# An antibody Fv against RNA 2',3'-cyclic phosphodiesterase

The target was RNA 2',3'-cyclic phosphodiesterase from Micrococcales, possibly a single domain of it.

Target sequence: MRLFAAIRPPAPVLAHLGAATTALRLGAGAPLRWVPVEQQHVTVAFFGELPDGAASDLQDPLARLVAGFAPLELRLRGAGEFAGRSLWVGVADGGTADGGAGGGGAATGAHARADDLARLLALMAAADDLPDAQVRERRRAHLSVARHSRRAADVDLGGLARVLSVYSGPAWVADSVELVSSRLGAGPGGGPLHEVIDTYPLRGYDA

Starting heavy and light chains, each numbered sequentially: VH: EVQLVESGGGLVKPGGSLKLSCAASGFTQIDYSQSWVRQTPEKRLELVAHISGYGGRTYYPDTVKGRFTISRDNAKNTLYLQMSSLKSEDTAMYYCTRGKWASWYMDYWGQGTTLTVSS VL: DIVMTQSHKFMSTSVGDRVSITCKASQDVGKYVAWYQQRPGQSPKLLIYSASNRFTGVPDRFTGSGSGTDFTFTISSVQAEDLAVYYCQQYNSKPLTFGGGTKLEIK

In silico complex, binder last:
Amino acid sequence: MRLFAAIRPPAPVLAHLGAATTALRLGAGAPLRWVPVEQQHVTVAFFGELPDGAASDLQDPLARLVAGFAPLELRLRGAGEFAGRSLWVGVADGGTADGGAGGGGAATGAHARADDLARLLALMAAADDLPDAQVRERRRAHLSVARHSRRAADVDLGGLARVLSVYSGPAWVADSVELVSSRLGAGPGGGPLHEVIDTYPLRGYDA
Amino acid sequence: EVQLVESGGGLVKPGGSLKLSCAASGFTQIDYSQSWVRQTPEKRLELVAHISGYGGRTYYPDTVKGRFTISRDNAKNTLYLQMSSLKSEDTAMYYCTRGKWASWYMDYWGQGTTLTVSS
Amino acid sequence: DIVMTQSHKFMSTSVGDRVSITCKASQDVGKYVAWYQQRPGQSPKLLIYSASNRFTGVPDRFTGSGSGTDFTFTISSVQAEDLAVYYCQQYNSKPLTFGGGTKLEIK
Repeated sequence: MRLFAAIRPPAPVLAHLGAATTALRLGAGAPLRWVPVEQQHVTVAFFGELPDGAASDLQDPLARLVAGFAPLELRLRGAGEFAGRSLWVGVADGGTADGGAGGGGAATGAHARADDLARLLALMAAADDLPDAQVRERRRAHLSVARHSRRAADVDLGGLARVLSVYSGPAWVADSVELVSSRLGAGPGGGPLHEVIDTYPLRGYDA
Repeated sequence: EVQLVESGGGLVKPGGSLKLSCAASGFTQIDYSQSWVRQTPEKRLELVAHISGYGGRTYYPDTVKGRFTISRDNAKNTLYLQMSSLKSEDTAMYYCTRGKWASWYMDYWGQGTTLTVSS
Repeated sequence: DIVMTQSHKFMSTSVGDRVSITCKASQDVGKYVAWYQQRPGQSPKLLIYSASNRFTGVPDRFTGSGSGTDFTFTISSVQAEDLAVYYCQQYNSKPLTFGGGTKLEIK
């Protein structure tokens, strides 16, 4: 069983991203394997292949870890690529870009609101310290939108990433983390099949 | 270094009770699963109880479910097996083991303690 | 429960020989098989995990292979100290189950 923990952006956020990628999906990026919207996510931790019974042993430690973090205000922003293998959009703080209400109603407590991207990265780092979690070479919060395929041998992923580099999506509040199983070859078009095993609230029980 | 030292084995009559202990050292118990594995006189190895690391979830095979209880005192670094309603087929060498939290191969084994159930 | 079957209860060999011990699972267990050595009068000791990964300090002559239902443990050049019983174990599903053991005798 292939397992990972993730944050899923809400449908309006993913629809906004989908509109921004339409020209690429219909144009120069058409040969790429575009990630279905229901599989788009921000990975918090990757466990890889574990025994089928392992999910039950991950539930309590994931729930406790995740409960220690408050909900995160995030947005999708910018883009890049990983060594010609995948095209992704980045994650940024959600609350600092919108000054519309003139500071009224915003949660401006000095320590509680400062760096929600930094808190996401801290959650990811803490999750990498769980037993059997795979430590990532680089810890970058991102959402993959397309993957290289044999049909896409001539696609310039760097060029597509530069086109998307100006992307800035709407803010959302991430209030939960999901434990997800992935079965290769069992999904739409012979891709992976993702199934949510459990959902853990971000509660902010930090002392 | 990692050490697991069992104690509390002995001779018990059928229907009796006994509590085994395993003193653990050299690791943080909540980061690991632990199990009791028995070896019968025929040299067969059988899991009899399992406790997960963080969270303390327990598992028992049907052969001992309801008769055996695994527990752990992390402050004392001690694993326990409470056995009741003992049968002659429970006669074995009992090993305390440590496993990976989510991958349950047993990387360290104690020396064992013997239980004999005989009238 | 997943039954792990070691078809040979006993095997006889000589120092320097190559020997292979087999283990068959009653269901697909992926790569989640471990191999243990139990020398006379000692507790079991982990040699191989994830079907083919040697545990720390285990000599290179001990290897494992297989996935799914069929697994093999090989000693490439048997040493006198390899006199022991060898057990396979699946850890894909609870209860964790062991093979019946294969006793290796050195001539």

All structures and effects on binding described here were computed predictions, best read as informed estimates, and none was measured.

## The heavy-chain loops and light CDR-L1

The first trial put tyrosine in place of heavy Arg57, and its predicted effect was to weaken binding. Arginine had formed a salt bridge with the target's Asp60, whereas the variant could not be placed reliably. The lost charge or the bulky ring may have been responsible. The starting design remained the baseline.

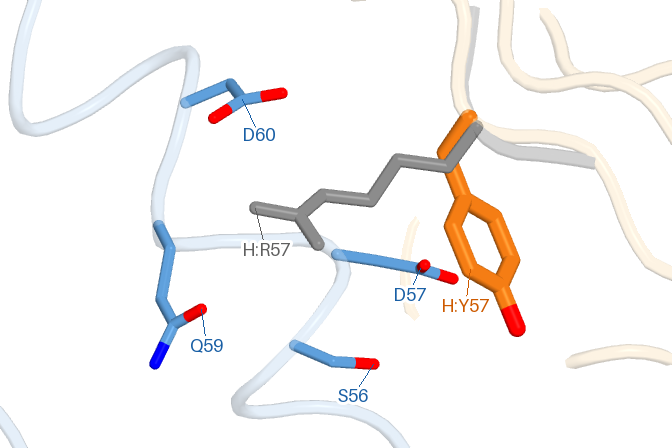
Tyrosine in place of heavy Arg57, overlaid on the earlier pose near target Ser56, Asp57 and Asp60, with the old side chain gray, the new one orange and target residues blue. In every panel, a dashed line is a polar contact in that particular model; some don't hold up in repeat predictions, and the text doesn't count them.

According to the structural model, glutamine in place of heavy Ser103 left binding essentially unaffected. Serine had only grazed the target's Leu50, Pro51 and Asp132, while the longer glutamine rested against Leu50. The closer contact brought no evident benefit, and the substitution was set aside.

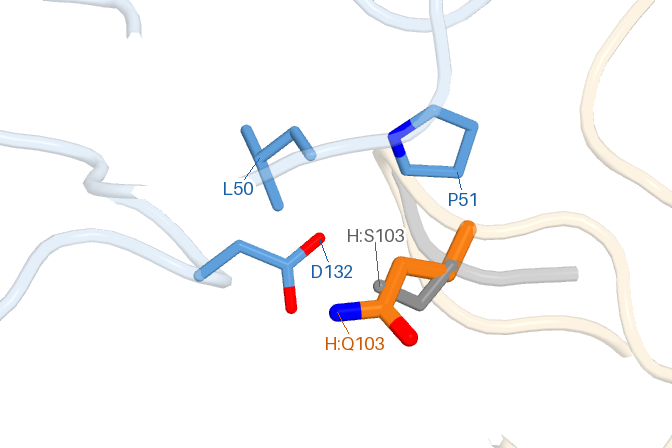
Glutamine in place of heavy Ser103, beside target Leu50, Pro51 and Asp132.

The next trial combined leucine in place of heavy Tyr54, serine in place of heavy Gly55 and phenylalanine in place of light Tyr32. The predicted result was poorer binding. Tyr54 had lain against the target's Pro61 and Arg64, Gly55 had skirted Asp60, and Tyr32 had covered Leu50 and Pro51 while hydrogen-bonding to the Leu50 backbone. The variant had no dependable pose, and no single substitution could be blamed.

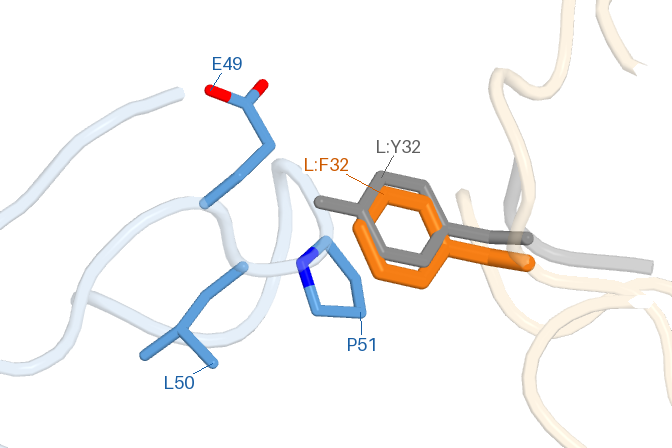
Phenylalanine in place of light Tyr32, beside target Glu49, Leu50 and Pro51.

With tryptophan in place of heavy Tyr54, isoleucine in place of heavy Trp101 and serine in place of heavy Trp104, computed affinity held. Trp54 kept the contacts with the target's Pro61 and Arg64. Ile101 still touched Pro61, giving up Leu130 and Pro131 but making a backbone hydrogen bond to Asp132. Ser104 lost the ring's cover of Gly53 and Ala54 and its hydrogen bond to Asp57. Gains and losses may have cancelled, and the baseline stood.

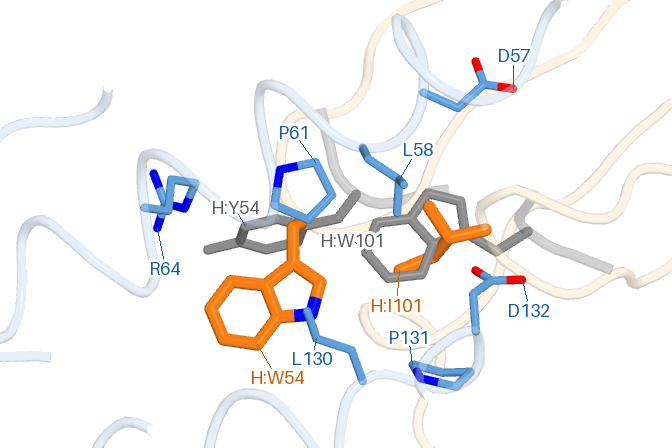
Isoleucine in place of heavy Trp101 and tryptophan in place of heavy Tyr54, near target Asp57, Pro61, Arg64 and Asp132.

After lysine was put in place of light Tyr32, the binder was predicted to lose affinity relative to the baseline. No credible pose emerged. A flexible, charged chain was probably a poor replacement for a ring lying over the target's nonpolar Leu50 and Pro51.

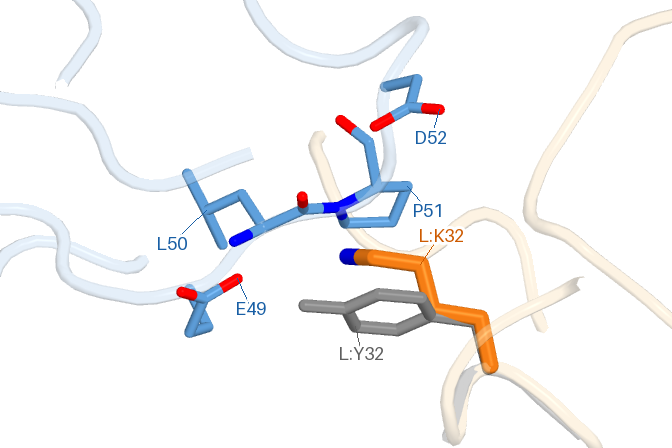
Lysine in place of light Tyr32, overlaid on the earlier pose near target Glu49, Leu50 and Pro51.

Phenylalanine in place of heavy Trp101, glutamine in place of heavy Ser103 and phenylalanine in place of light Tyr32 together strengthened predicted binding. Phe101 gave up tryptophan's hydrogen bond to the target's Asp57 backbone but nestled among Asp57, Leu58, Pro61 and Pro131. Gln103 again met Leu50, and light Phe32 lay across Glu49, Leu50 and Pro51. Nonpolar fit apparently made up for the lost hydrogen bonds. Glutamine alone had been neutral, hinting at the phenylalanines or the combination, and all three entered the baseline.

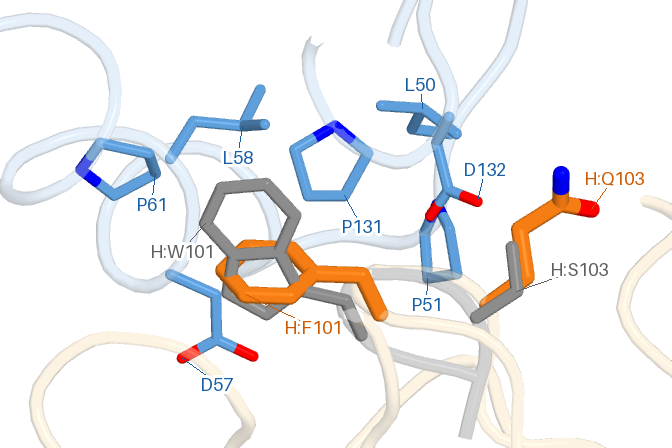
Phenylalanine in place of heavy Trp101 and glutamine in place of heavy Ser103, near target Leu50, Leu58, Pro61 and Pro131.

According to the model, tyrosine in place of heavy Arg57, glutamate in place of heavy Lys100 and valine in place of light Phe32 sharply decreased binding. Arg57 had been hydrogen-bonded to the target's Ser56 backbone, Lys100 had brushed Asp132, and Phe32 had covered Glu49 through Pro51. With no trustworthy pose, the cause stayed unresolved, although repulsion between glutamate and Asp132 and the loss of the ring were both plausible.

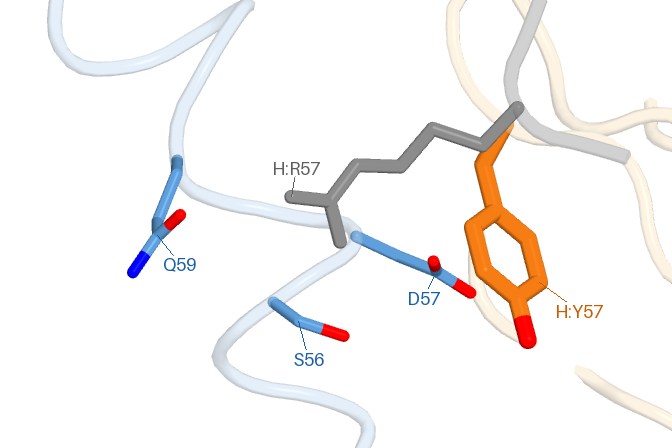
Tyrosine in place of heavy Arg57, overlaid on the earlier pose near target Ser56, Asp57 and Gln59.

## The tip of heavy CDR-H3

For tyrosine in place of heavy Trp104, the prediction was improved binding. Like tryptophan, tyrosine lay against the target's Pro51, Gly53 and Ala54 and hydrogen-bonded to Asp57, but it also bonded to the backbone of Gly53 and Ala54. Light Asn92 gained a backbone hydrogen bond with Gly53 as well. A smaller ring bearing a hydroxyl seemed to suit the exposed backbone at the start of this helix, and Tyr104 was carried forward.

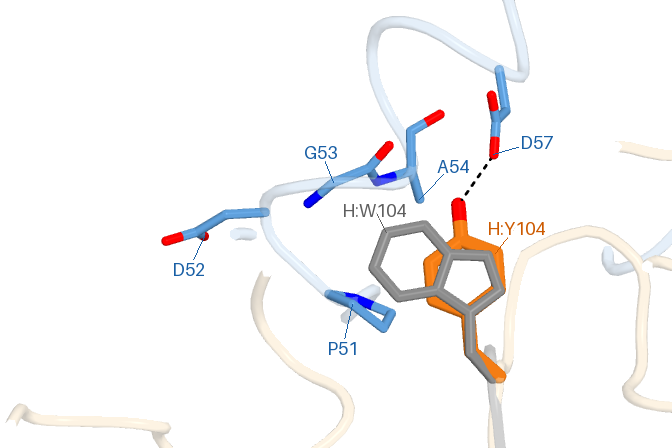
Tyrosine in place of heavy Trp104, beside target Pro51, Gly53, Ala54 and Asp57.

As a result of asparagine in place of heavy Ala102, arginine in place of heavy Gln103 and serine in place of heavy Tyr104, computed affinity fell steeply. The variant could not be positioned with any certainty. The changes disturbed Ala102's seat against the target's Leu50 and Asp132, Gln103's contact with Leu50 and the tyrosine's hydrogen bonds. Serine at 104 had been tolerated in an earlier combination, so it could not simply be assigned the blame.

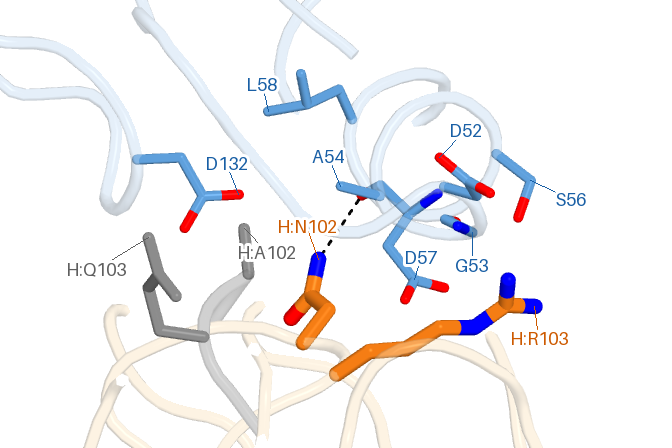
Asparagine in place of heavy Ala102 and arginine in place of heavy Gln103, near target Ala54, Asp57, Leu58 and Asp132.

With leucine in place of heavy Tyr104, the binder was expected to have lower affinity than the baseline. Leucine touched only the target's Gly53, losing Pro51, Ala54 and all of the tyrosine's hydrogen bonds. Nonpolar bulk alone appeared insufficient here, and Tyr104 stayed.

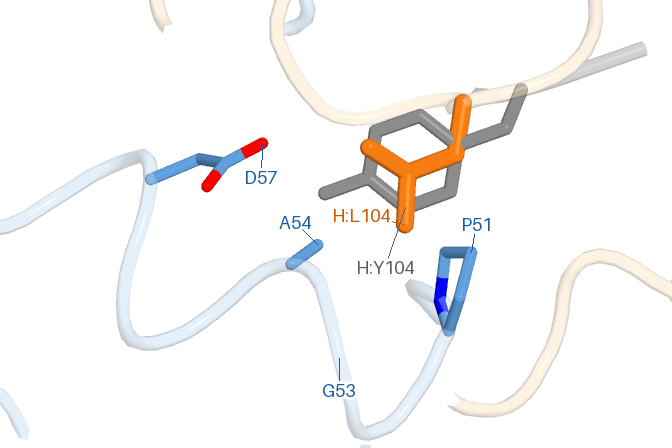
Leucine in place of heavy Tyr104, beside target Pro51, Gly53, Ala54 and Asp57.

## Heavy CDR-H2 and light CDR-L3

What serine in place of heavy Arg57 did to predicted binding was leave it much as it was. In this baseline the arginine merely skimmed the target's Ser56, Asp57 and Gln59, and serine sat just as loosely by Asp57 and Asp60. The charge thus seemed dispensable by this stage, suggesting that tyrosine's bulk may have mattered in the first trial. Arginine was retained.

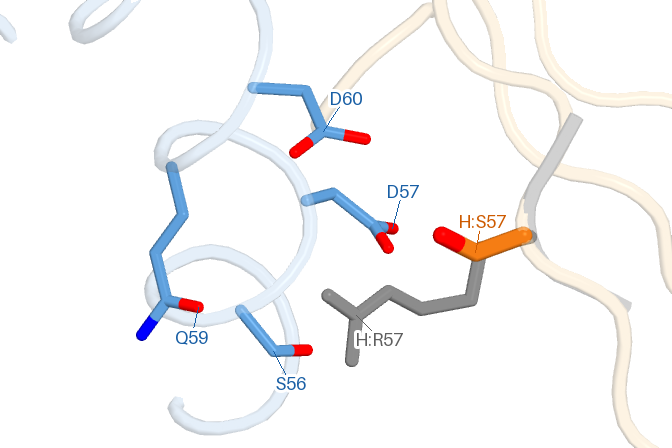
Serine in place of heavy Arg57, near target Ser56, Asp57, Gln59 and Asp60.

In the model, valine in place of heavy Ser52, tyrosine in place of heavy Gly55 and isoleucine in place of light Asn92 left binding about the same. Valine kept serine's contact with the target's Asp57, and Tyr55 reached Asp60. Ile92 retained a backbone hydrogen bond with Asp52 but lost asparagine's other bonds to Asp52 and Gly53. A new salt bridge from heavy Arg57 to the target's Asp57 may have helped offset this. None of the substitutions was kept.

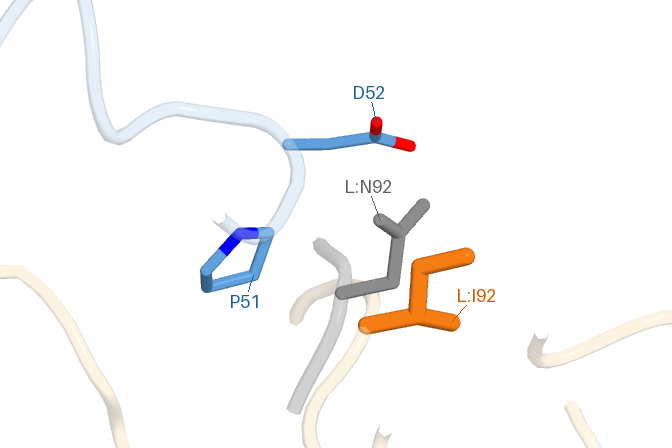
Isoleucine in place of light Asn92, beside target Pro51 and Asp52.

The verdict on leucine in place of light Lys94 was much poorer predicted binding. Lysine had formed a salt bridge with the target's Asp57, whereas leucine found no lasting contact. Heavy Tyr104 also slipped away from Pro51 and Gly53. Heavy Arg57 paired with Asp57 instead without rescuing the design, which suggested that Lys94 both matched the charge and steadied its surroundings.

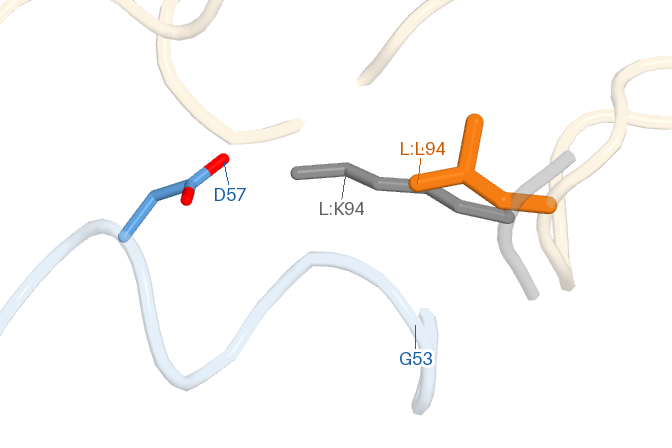
Leucine in place of light Lys94, near target Gly53 and Asp57.

## Heavy CDR-H1 and the neighbouring loops

As a result of arginine in place of heavy Asp31, computed affinity increased. Aspartate had hardly reached the target's Pro131, while arginine lay along it and hydrogen-bonded to the Asp129 backbone. Both the longer reach and the removal of a negative charge near an acidic stretch could have helped. Arg31 joined the baseline.

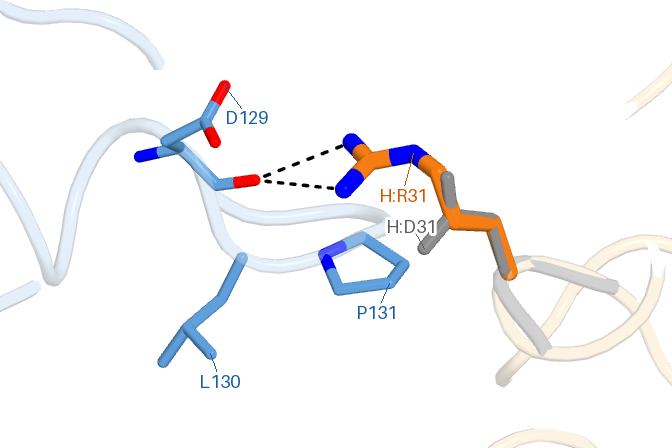
Arginine in place of heavy Asp31, beside target Asp129, Leu130 and Pro131.

After leucine was put in place of heavy Tyr54, methionine in place of heavy Gly55 and leucine in place of heavy Ala102, the binder showed a predicted gain in affinity over the baseline. Leu54 preserved the contacts with the target's Pro61 and Pro131, and Met55 extended over Asp60, Pro61 and Arg64. Leu102 kept the backbone hydrogen bond to Asp132 while filling the space among Leu50, Ala54, Asp57 and Leu58. Fuller packing probably outweighed heavy Arg57's lost bonds to Gln59 and Asp60, though no substitution was isolated. All three were kept.

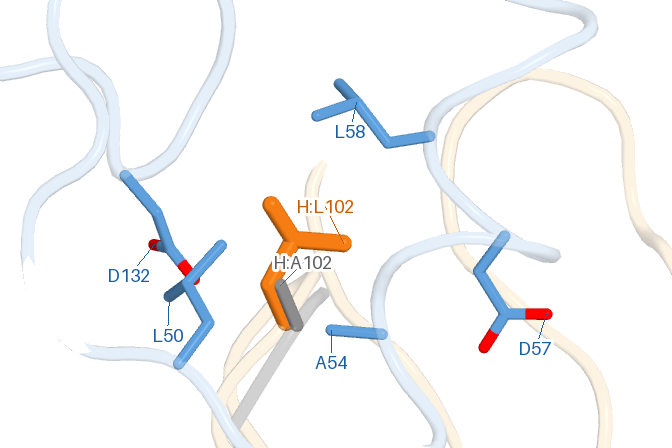
Leucine in place of heavy Ala102, among target Leu50, Ala54, Asp57, Leu58 and Asp132.

## What the target favored

That variant was the best overall, with a confidently modelled interface and far better predicted binding than the start. It carried heavy Arg31, Leu54, Met55, Phe101, Leu102, Gln103 and Tyr104, together with light Phe32.

Final sequences: VH: EVQLVESGGGLVKPGGSLKLSCAASGFTQIRYSQSWVRQTPEKRLELVAHISGLMGRTYYPDTVKGRFTISRDNAKNTLYLQMSSLKSEDTAMYYCTRGKFLQYYMDYWGQGTTLTVSS VL: DIVMTQSHKFMSTSVGDRVSITCKASQDVGKFVAWYQQRPGQSPKLLIYSASNRFTGVPDRFTGSGSGTDFTFTISSVQAEDLAVYYCQQYNSKPLTFGGGTKLEIK

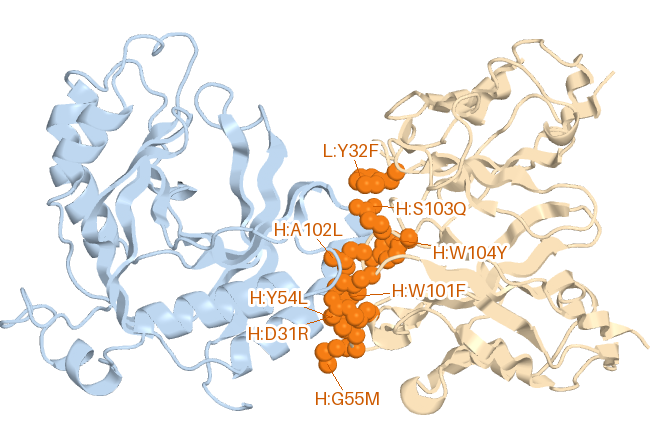
The whole final complex, with the target pale blue, the binder pale orange and side chains that differ from the start as orange spheres.

The clearest preferences in the predictions came from single substitutions. They favored lysine at light 94 opposite the target's Asp57, tyrosine at heavy 104 against Pro51 and Ala54, and arginine at heavy 31 reaching Asp129 and Pro131.

Combined substitutions pointed to nonpolar side chains between these polar anchors: phenylalanine at heavy 101 and leucine at heavy 102 around the target's Leu58, leucine and methionine at heavy 54 and 55 over Pro61, and an aromatic ring at light 32 over Leu50 and Pro51. Heavy 57 tolerated serine, and light 92 tolerated isoleucine in combination.

The predictions disfavored leucine at light 94 or heavy 104, lysine at light 32 and tyrosine at heavy 57. Less certainly, they argued against an acid at heavy 100 and against making the CDR-H3 tip wholly polar.